The target was the ethyl tert-butyl ether degradation protein EthD.

Target sequence: MFIRCAFFQGNVKPGMEDAFNRYIRDNLVPLWTRFPGAQEVRVLRQVESDVADPHFGMVLSVRYPSREAIEIALASEVRMKSKEVSKDMIAMFDGTVFHTVFSADEYALPTD

Starting nanobody, numbered sequentially rather than by an antibody scheme: EVQLVESGGGLVQAGGSLRLSCVASGITIRGRLMAWYRQPPGNERDWVATILNDVTAYADSVKGRFTVSRDNAKNTLYLQMNSLEPEDTATYYCWDKEADIWGQGTLVTVSS

In silico complex, binder last:
């Protein structure tokens, strides 16, 4: 399986944390959860780290069954709309955004 | 000089089936990301289905009823439409991502 992450390296602008989180919940999550082929969407917030840098104000994680599924999602109209809608989120953020695709193996926990 | 030509549209009763064809020239469709879109009368164009290699994705409104496929030997993209509903009435277009070209469209009318 494959996981495409958007890493938001930096910080939400001071005093905008609530507005940032509300905007994501209300305007972006409804789009991200409709990406074609997506199997799981996670919005991660950093609560702690053992290093001072880098800091991630948010990580978007989307799971897909294949690399082809990622390419189909990236070419979709809902993805293009999410980029346009994201501009107001990015205006509340001080930092950079980059994307990384991971291949992932998933293991069941023992049931014994 | 790249062309996409859709055909197979027409009038069909609700519950019926129809197969659309998109014949490509000036490109070889093998390995290309290609899609079907539709434009209902008086509305914006909506995504229907996408194919890349053996991987497909569908809009929620058509899942389980429509199947996108291709025949590389005939250089043709297909859309099999089953269990048609009046809401499926639209002009259907095929699209090639790499060349960013559209066909002229084929009209599908589903009567109640």
């Amino acid at each position: 399986m494959f996981i495409r992450c958007a890493f938001f390296q930096g910080n939400v602008k001071p005093g905008m944390e609530d507005a940032f989180n509300r905007y994501i919940r209300d305007n972006l999550v409804p789009l991200w959860t409709r990406f074609p082929g997506a199997q799981e969407v996670r919005v991660l917030r950093q609560v702690e780290s053992d290093v001072a840098d880098p800091h991630f104000g948010m990580v978007l994680s989307v799971r897909y069954p294949s690399r082809e599924a990622i390419e189909i999602a990236l070419a979709s109209e809902v993805r293009m709309k999410s980029k346009e809608v994201s501009k107001d989120m990015i205006a509340m953020f001080d930092g950079t955004v980059f994307h990384t695709v991971f291949s992932a193996d998933e293991y069941a926990l023992p049931t014994d | 000089e790249v062309q996409l030509v859709e055909s197979g549209g027409g009038l069909v009763q609700a519950g019926g089936s129809l197969r659309l064809s998109c014949v490509a020239s000036g490109i070889t469709i093998r390995g290309r990301l290609m899609a079907w879109y539709r434009q209902p009368p008086g509305n914006e164009r909506d995504w229907v289905a996408t194919i890349l290699n053996d991987v497909t994705a569908y809009a929620d409104s058509v899942k389980g009823r429509f199947t996108v496929s291709r025949d590389n030997a005939k250089n043709t993209l297909y859309l099999q439409m089953n269990s048609l509903e009046p809401e499926d009435t639209a002009t259907y277009y095929c699209w090639d991502k790499e060349a960013d070209i559209w066909g002229q469209g084929t009209l599908v009318t589903v009567s109640s």

Every structure and every effect on binding described here was predicted by computation, and none was measured.

The first candidate was A57F in the binder's CDR2, where Ala57 only grazed the target's Pro36 and Ile72. The variant was predicted to be far less able to bind than its parent, the starting nanobody. It could not be placed reliably on the target, so I can only guess that the loop, as it then stood, did not accommodate the ring.

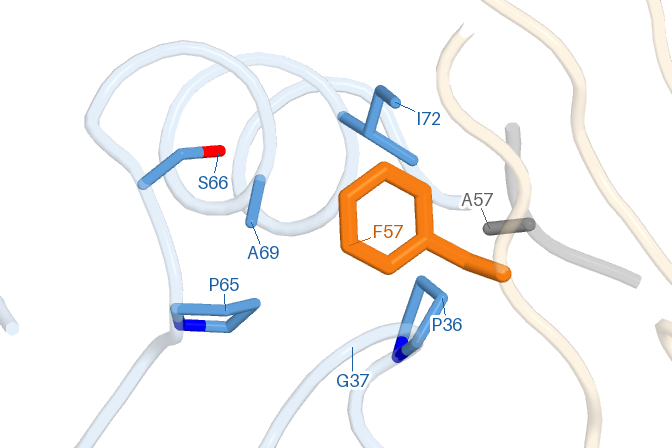
A57F near target Pro36, Gly37, Pro65 and Ile72, with the old side chain gray, the new one orange and target residues blue. The close-ups each come from a single predicted structure, whose polar contacts are dashed; the text follows the consensus of the predictions, so the two can differ.

T50P changed a CDR2 threonine that rested against the target's Ile72. The computed verdict was much worse binding, with no dependable arrangement of the complex. Proline removes a backbone NH and restricts the chain, which may have been costly among these particular neighbours.

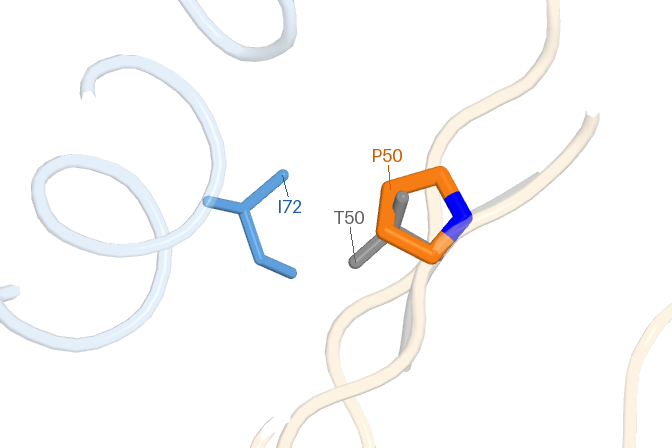
T50P beside target Ile72.

In CDR1, L33Q replaced a leucine lying across the target's Glu71, Ile72 and Ala75. With this substitution, the binder was expected to grip far more loosely than the parent. No clear binding mode emerged, but an amide is plausibly a poor partner for the nonpolar side chains on that stretch of helix.

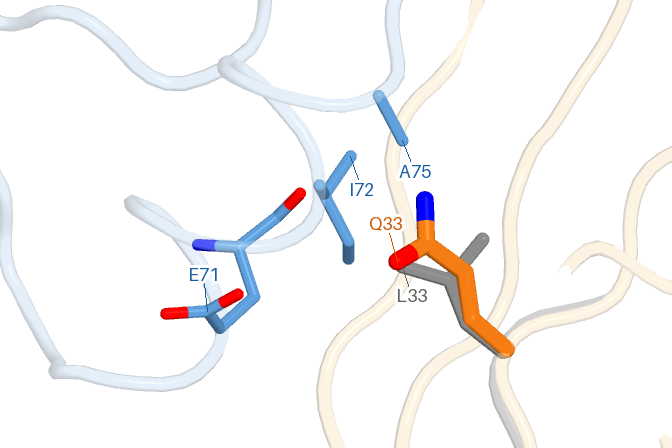
L33Q laid onto the parent's pose, with target Glu71, Ile72 and Ala75.

V55M lengthened a CDR2 valine that touched Glu68, Ala69 and Ile72 of the same target helix. Predicted affinity was severely compromised, and the binder's position became uncertain. Methionine is also hydrophobic, so valine's compact shape may have mattered.

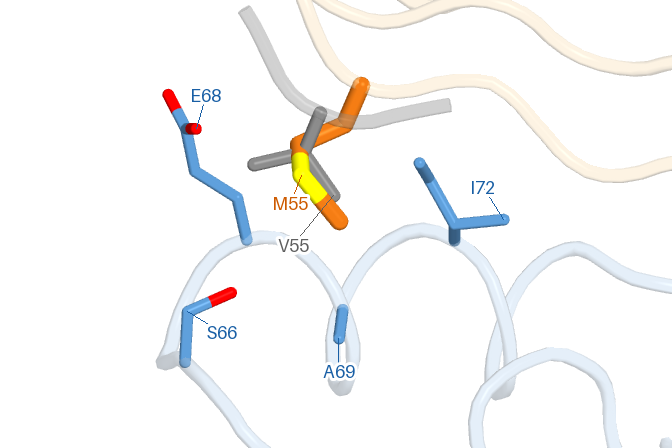
V55M near target Glu68, Ala69 and Ile72.

T50V/A57H altered both Thr50, which sat on the target's Ile72, and Ala57, at the fringe of Pro36 and Ile72. The modelled interaction was strongly disfavoured. Valine swaps threonine's hydroxyl for a methyl and histidine adds a polar ring, but without a trustworthy complex or either substitution alone, I could not apportion the loss.

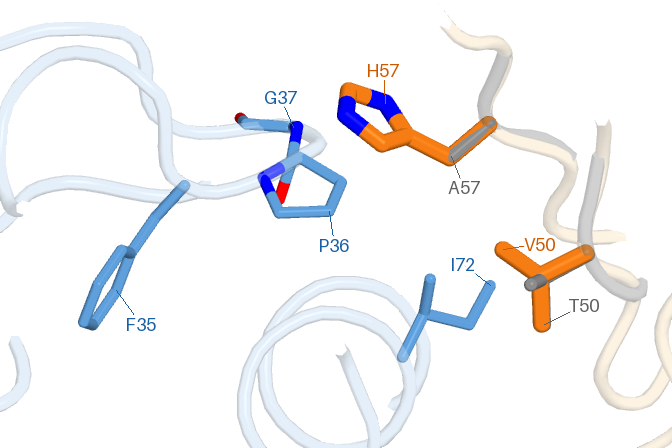
T50V/A57H laid onto the parent's pose, with target Phe35, Pro36, Gly37 and Ile72.

V55N put a small amide where Val55 had met the target's Glu68, Ala69 and Ile72. It was predicted to leave the nanobody much less able to bind, and no settled pose appeared. Together with the methionine result, this suggested a preference for a short, branched, nonpolar residue.

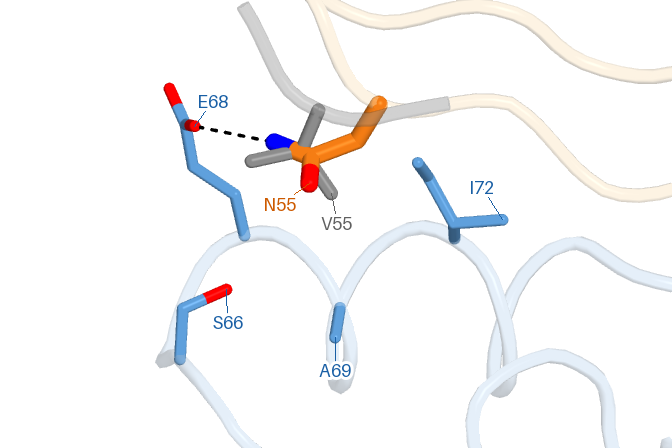
V55N near target Glu68, Ala69 and Ile72.

I51Y enlarged a CDR2 isoleucine that only brushed the target's Ile72. Computed binding worsened sharply, leaving no reliable contacts to inspect. This position usually points into a nanobody's own core, so tyrosine might have disturbed the support beneath the loop.

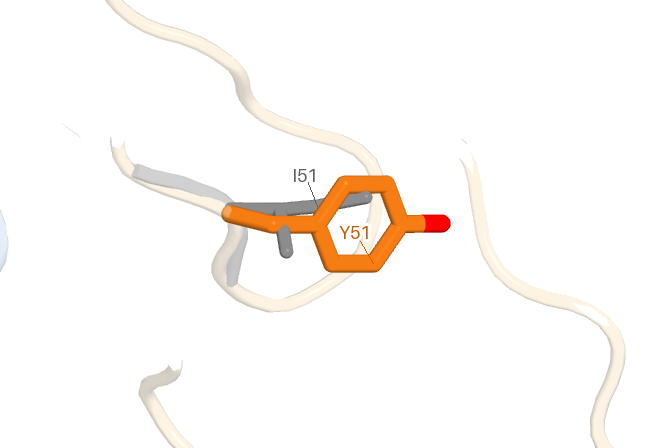
I51Y laid onto the parent's pose, with no target residue close enough to draw.

L33I exchanged the leucine on the target's Glu71, Ile72 and Ala75 for its isomer. The expected grip was far looser than the parent's, and the placement was doubtful. Since isoleucine is similarly hydrophobic but branches nearer the backbone, this site probably depended on shape as well as greasiness.

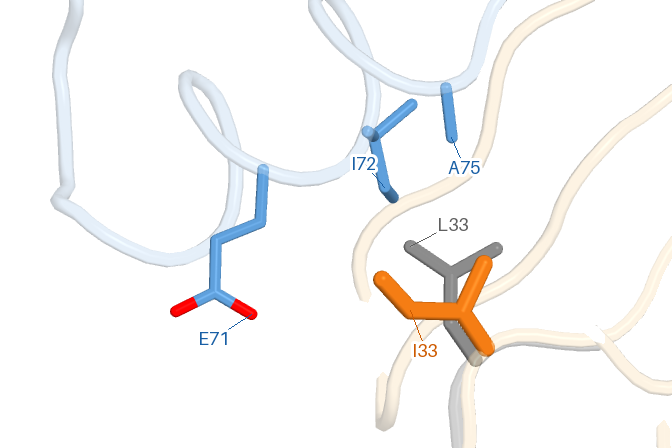
L33I beside target Glu71, Ile72 and Ala75.

I51L/K97I changed Ile51, with its marginal contact to the target's Ile72, and CDR3's Lys97, which leaned on the target's Ala75. Predicted affinity was compromised. The nanobody adopted a different pose, with Ile97 against the target's Met80 and Lys83 and Leu51 making no consistent contact. A new hydrophobic side chain may have encouraged the move, though neither substitution was tested alone.

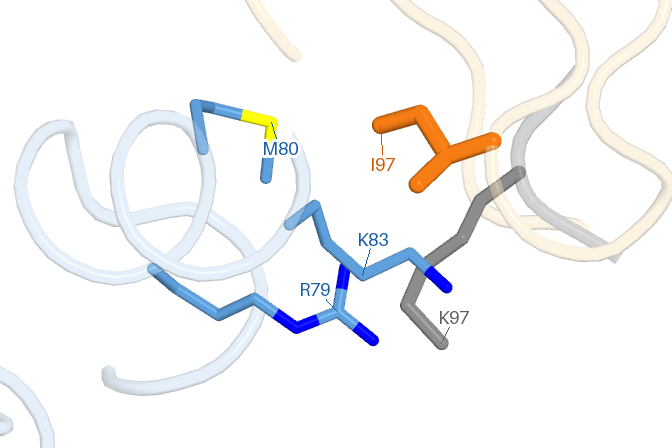
K97I near target Arg79, Met80 and Lys83, with the parent laid onto the new pose.

L33G/V55I removed the side chain covering the target's Glu71, Ile72 and Ala75, and enlarged the one meeting Glu68, Ala69 and Ile72. Interaction was predicted to be heavily disfavoured, with no convincing complex. Losing Leu33 would fit the earlier results there, but Ile55 could also have contributed.

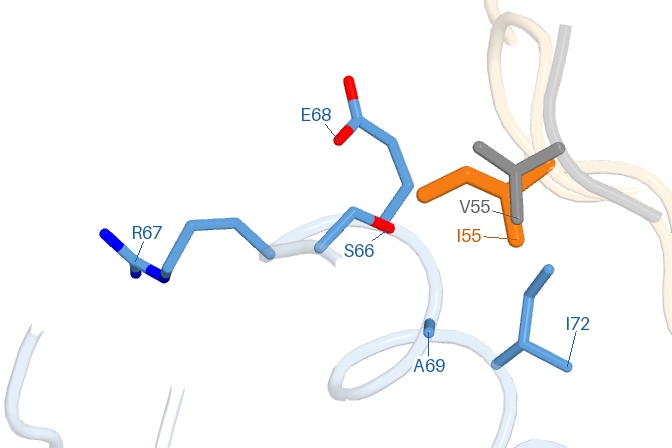
V55I laid onto the parent's pose, near target Glu68, Ala69 and Ile72.

T50N/A57S made two binder positions more polar: Thr50, against the target's Ile72, and Ala57, just reaching Pro36 and Ile72. The candidate was computed to be far less able to bind and had no well-defined pose. Burying polar groups against proline and isoleucine could be costly, although the two effects were not separated.

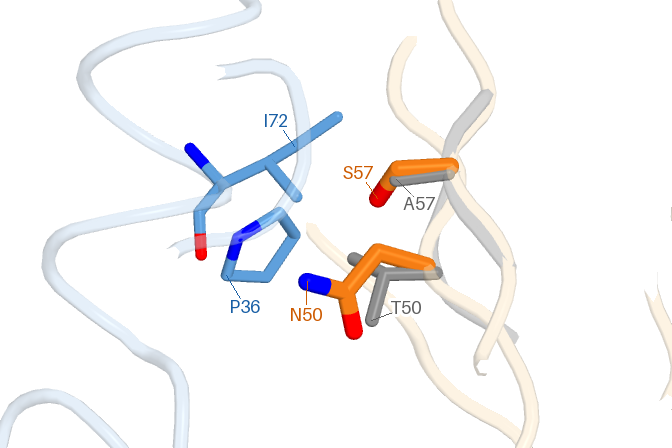
T50N/A57S laid onto the parent's pose, with target Pro36 and Ile72.

I51T put a smaller, still beta-branched residue in place of the isoleucine that skimmed the target's Ile72. The predicted verdict was improved binding, and this candidate became the parent. Thr51 touched Ile72 just as lightly, while the binder's Val55 lost its contact with the target's Ala69. Those contacts did not explain the gain; an indirect effect on how CDR2 sat is possible.

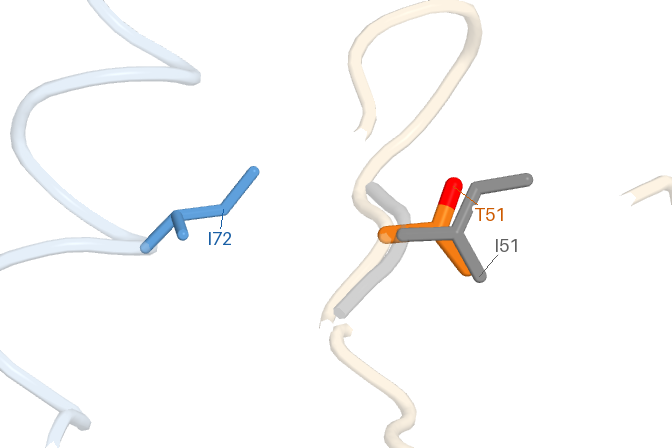
I51T beside target Ile72.

T51D/L52R introduced charges at Thr51, still scarcely touching the target's Ile72, and at Leu52, which lay on Glu68, Glu71 and Ile72. With both in place, the binder was expected to hold far more loosely than the new parent. It could not be positioned with confidence, and either charge might have upset the packing around CDR2.

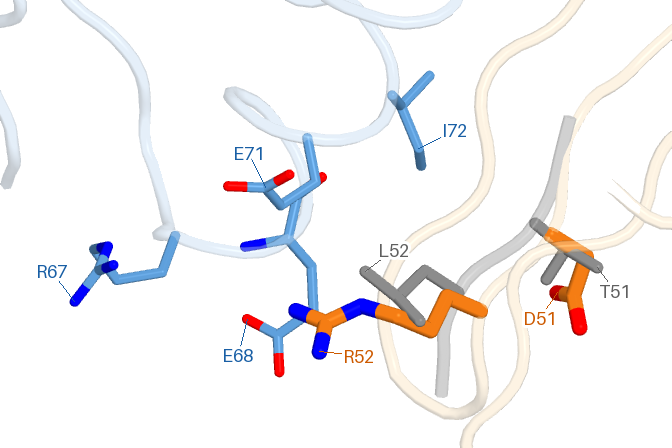
T51D/L52R laid onto the parent's pose, with target Arg67, Glu68, Glu71 and Ile72.

L52R alone replaced that same leucine over the target's Glu68, Glu71 and Ile72. Modelled affinity was badly compromised, with no secure pose. Arginine was therefore enough for a large loss, leaving Asp51's own effect unknown. The nearby glutamates might seem to invite a positive charge, but leucine was probably using their aliphatic stems, along with Ile72, as a nonpolar surface.

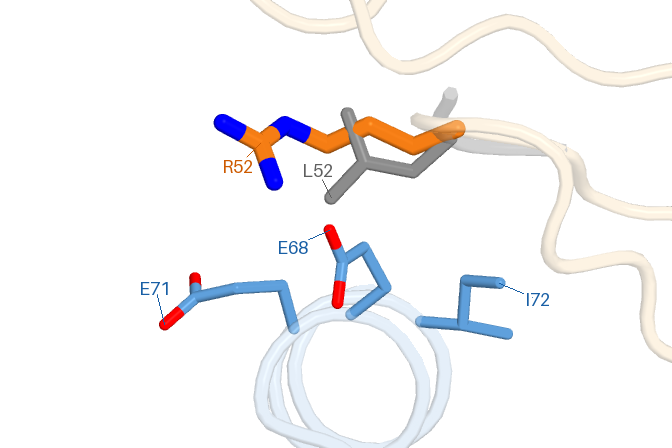
L52R laid onto the parent's pose, with target Glu68, Glu71 and Ile72.

T50E/L52A placed an acid where Thr50 met the target's Ile72, and trimmed the leucine covering Glu68, Glu71 and Ile72. The computed interaction was disfavoured. The binder sat differently, with Glu50 forming a salt bridge to the target's Lys13 and touching Ala91, and Ala52 against the target's Lys87 and Asp88. I would infer that the pair no longer suited the original patch and that the new contacts did not compensate.

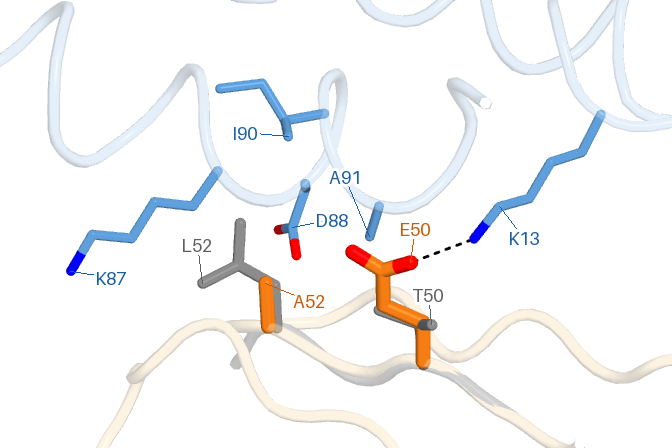
T50E/L52A near target Lys13, Lys87, Asp88 and Ala91, with the parent laid onto the new pose.

A57L extended the alanine that hardly reached the target's Pro36 and Ile72. The substitution was predicted to leave the nanobody better able to bind, and it joined Thr51 in the parent. Leu57 nestled against the target's Pro36, Ala69 and Ile72, while the binder's Val55 lost its contact with Ile72. The larger hydrophobic side chain probably filled space between the target's loop and helix.

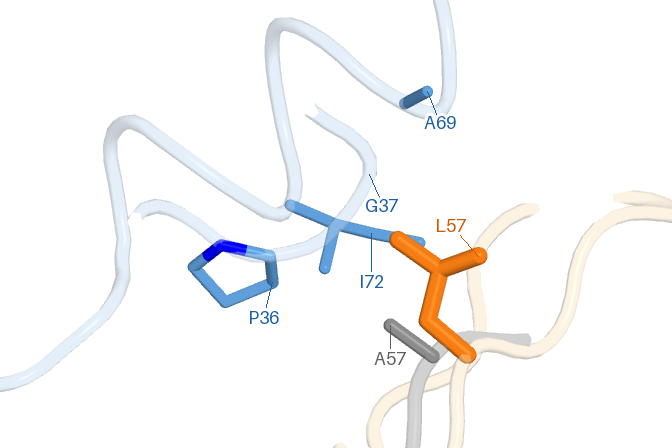
A57L among target Pro36, Gly37, Ala69 and Ile72.

L52N swapped the leucine on the target's Glu68, Glu71 and Ile72 for a polar residue of similar size. Predicted binding was much worse, and no credible complex emerged. As with arginine, the likeliest cause was the loss of a hydrophobic cover over the helix.

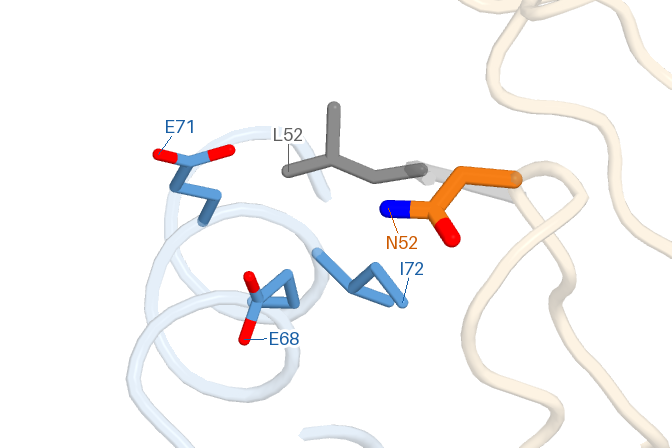
L52N beside target Glu68, Glu71 and Ile72.

T51I restored the original isoleucine where Thr51 grazed the target's Ile72, this time with Leu57 present. The expected grip was far looser than the parent's. Ile51 made no persistent target contact, and the binder's Asn53 lost both its hydrogen bond and its packing with the target's Glu68, although framework Tyr37 gained a hydrogen bond to the backbone of the target's Glu77. This supported the idea that position 51 acted by positioning the rest of CDR2.

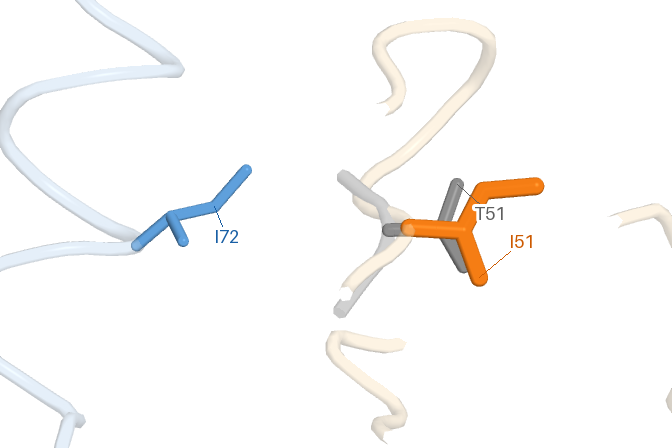
T51I beside target Ile72.

T50P/L57F changed Thr50, on the target's Ile72, together with Leu57, on Pro36, Ala69 and Ile72. Predicted affinity improved, and both substitutions were carried forward. Pro50 contacted the target's Pro36 and Ile72, while Phe57 kept leucine's partners and added Gly37 and Pro65. In the binder's framework, Tyr37 gained a hydrogen bond to the backbone of the target's Glu77, and Glu44 and Asp46 formed salt bridges with the target's Lys81 and Arg34, respectively. The binder's Asn53 stopped packing against Glu68 but kept its hydrogen bond.

The two rings probably filled the space between loop and helix more completely, though neither can take the credit alone. Pro50 and Phe57 had each been very unfavourable in the starting nanobody, so their predicted benefit apparently depended on each other, on Thr51, or on both.

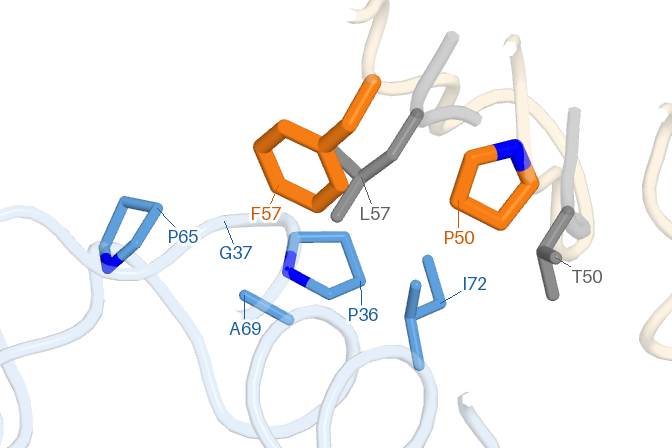
T50P/L57F among target Pro36, Gly37, Pro65, Ala69 and Ile72.

The best design overall therefore carried T50P/I51T/A57F relative to the start. It was predicted to bind far better than the starting nanobody, and its interface was modelled with confidence.

Final sequence: EVQLVESGGGLVQAGGSLRLSCVASGITIRGRLMAWYRQPPGNERDWVAPTLNDVTFYADSVKGRFTVSRDNAKNTLYLQMNSLEPEDTATYYCWDKEADIWGQGTLVTVSS

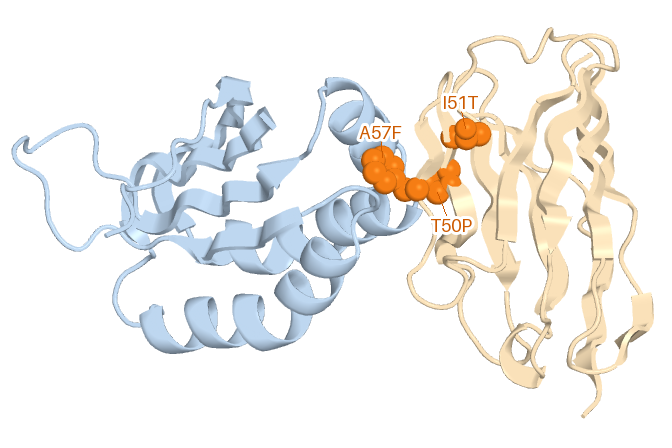
The whole final complex, with the target pale blue, the binder pale orange and the side chains that differ from the start as orange spheres.

What the predictions favoured on this target was a closely fitted hydrophobic cover over Ile72 and its helix, extending to the loop at Pro36. On the binder, that meant leucine at 33 against the target's Glu71, Ile72 and Ala75, leucine at 52 against Glu68, Glu71 and Ile72, and a compact valine at 55. Threonine was preferred at 51, despite hardly touching the target. With it in place, position 57 benefited from a larger nonpolar side chain, either leucine or, better still, phenylalanine accompanied by proline at 50.

Around that centre, the favoured model had a more polar rim, much of it supplied by the framework. The binder's Glu44, Arg45 and Asp46 paired with the target's Lys81, Glu77 and Arg34, respectively, and its Asn53 hydrogen-bonded to Glu68. The binder's Tyr37 and Trp47 bonded to the target backbone at Glu77 and Arg34. Further packing came from Trp47 on the target's Pro36, Tyr37 and Trp102 on Glu77, and Trp95 and Lys97 on Ala75. None of these rim residues was varied alone, so their importance was inferred from the structure.

The predictions argued against polar or charged replacements for either leucine, even beside the target's glutamates, and against isoleucine at 33, tyrosine at 51, and methionine or asparagine at 55. Candidates with asparagine or glutamate at 50, or serine or histidine at 57, also fared poorly, though always as double substitutions. Positions 50, 51 and 57 were best judged together, because side chains disfavoured singly in the starting loop belonged to the most favoured combination.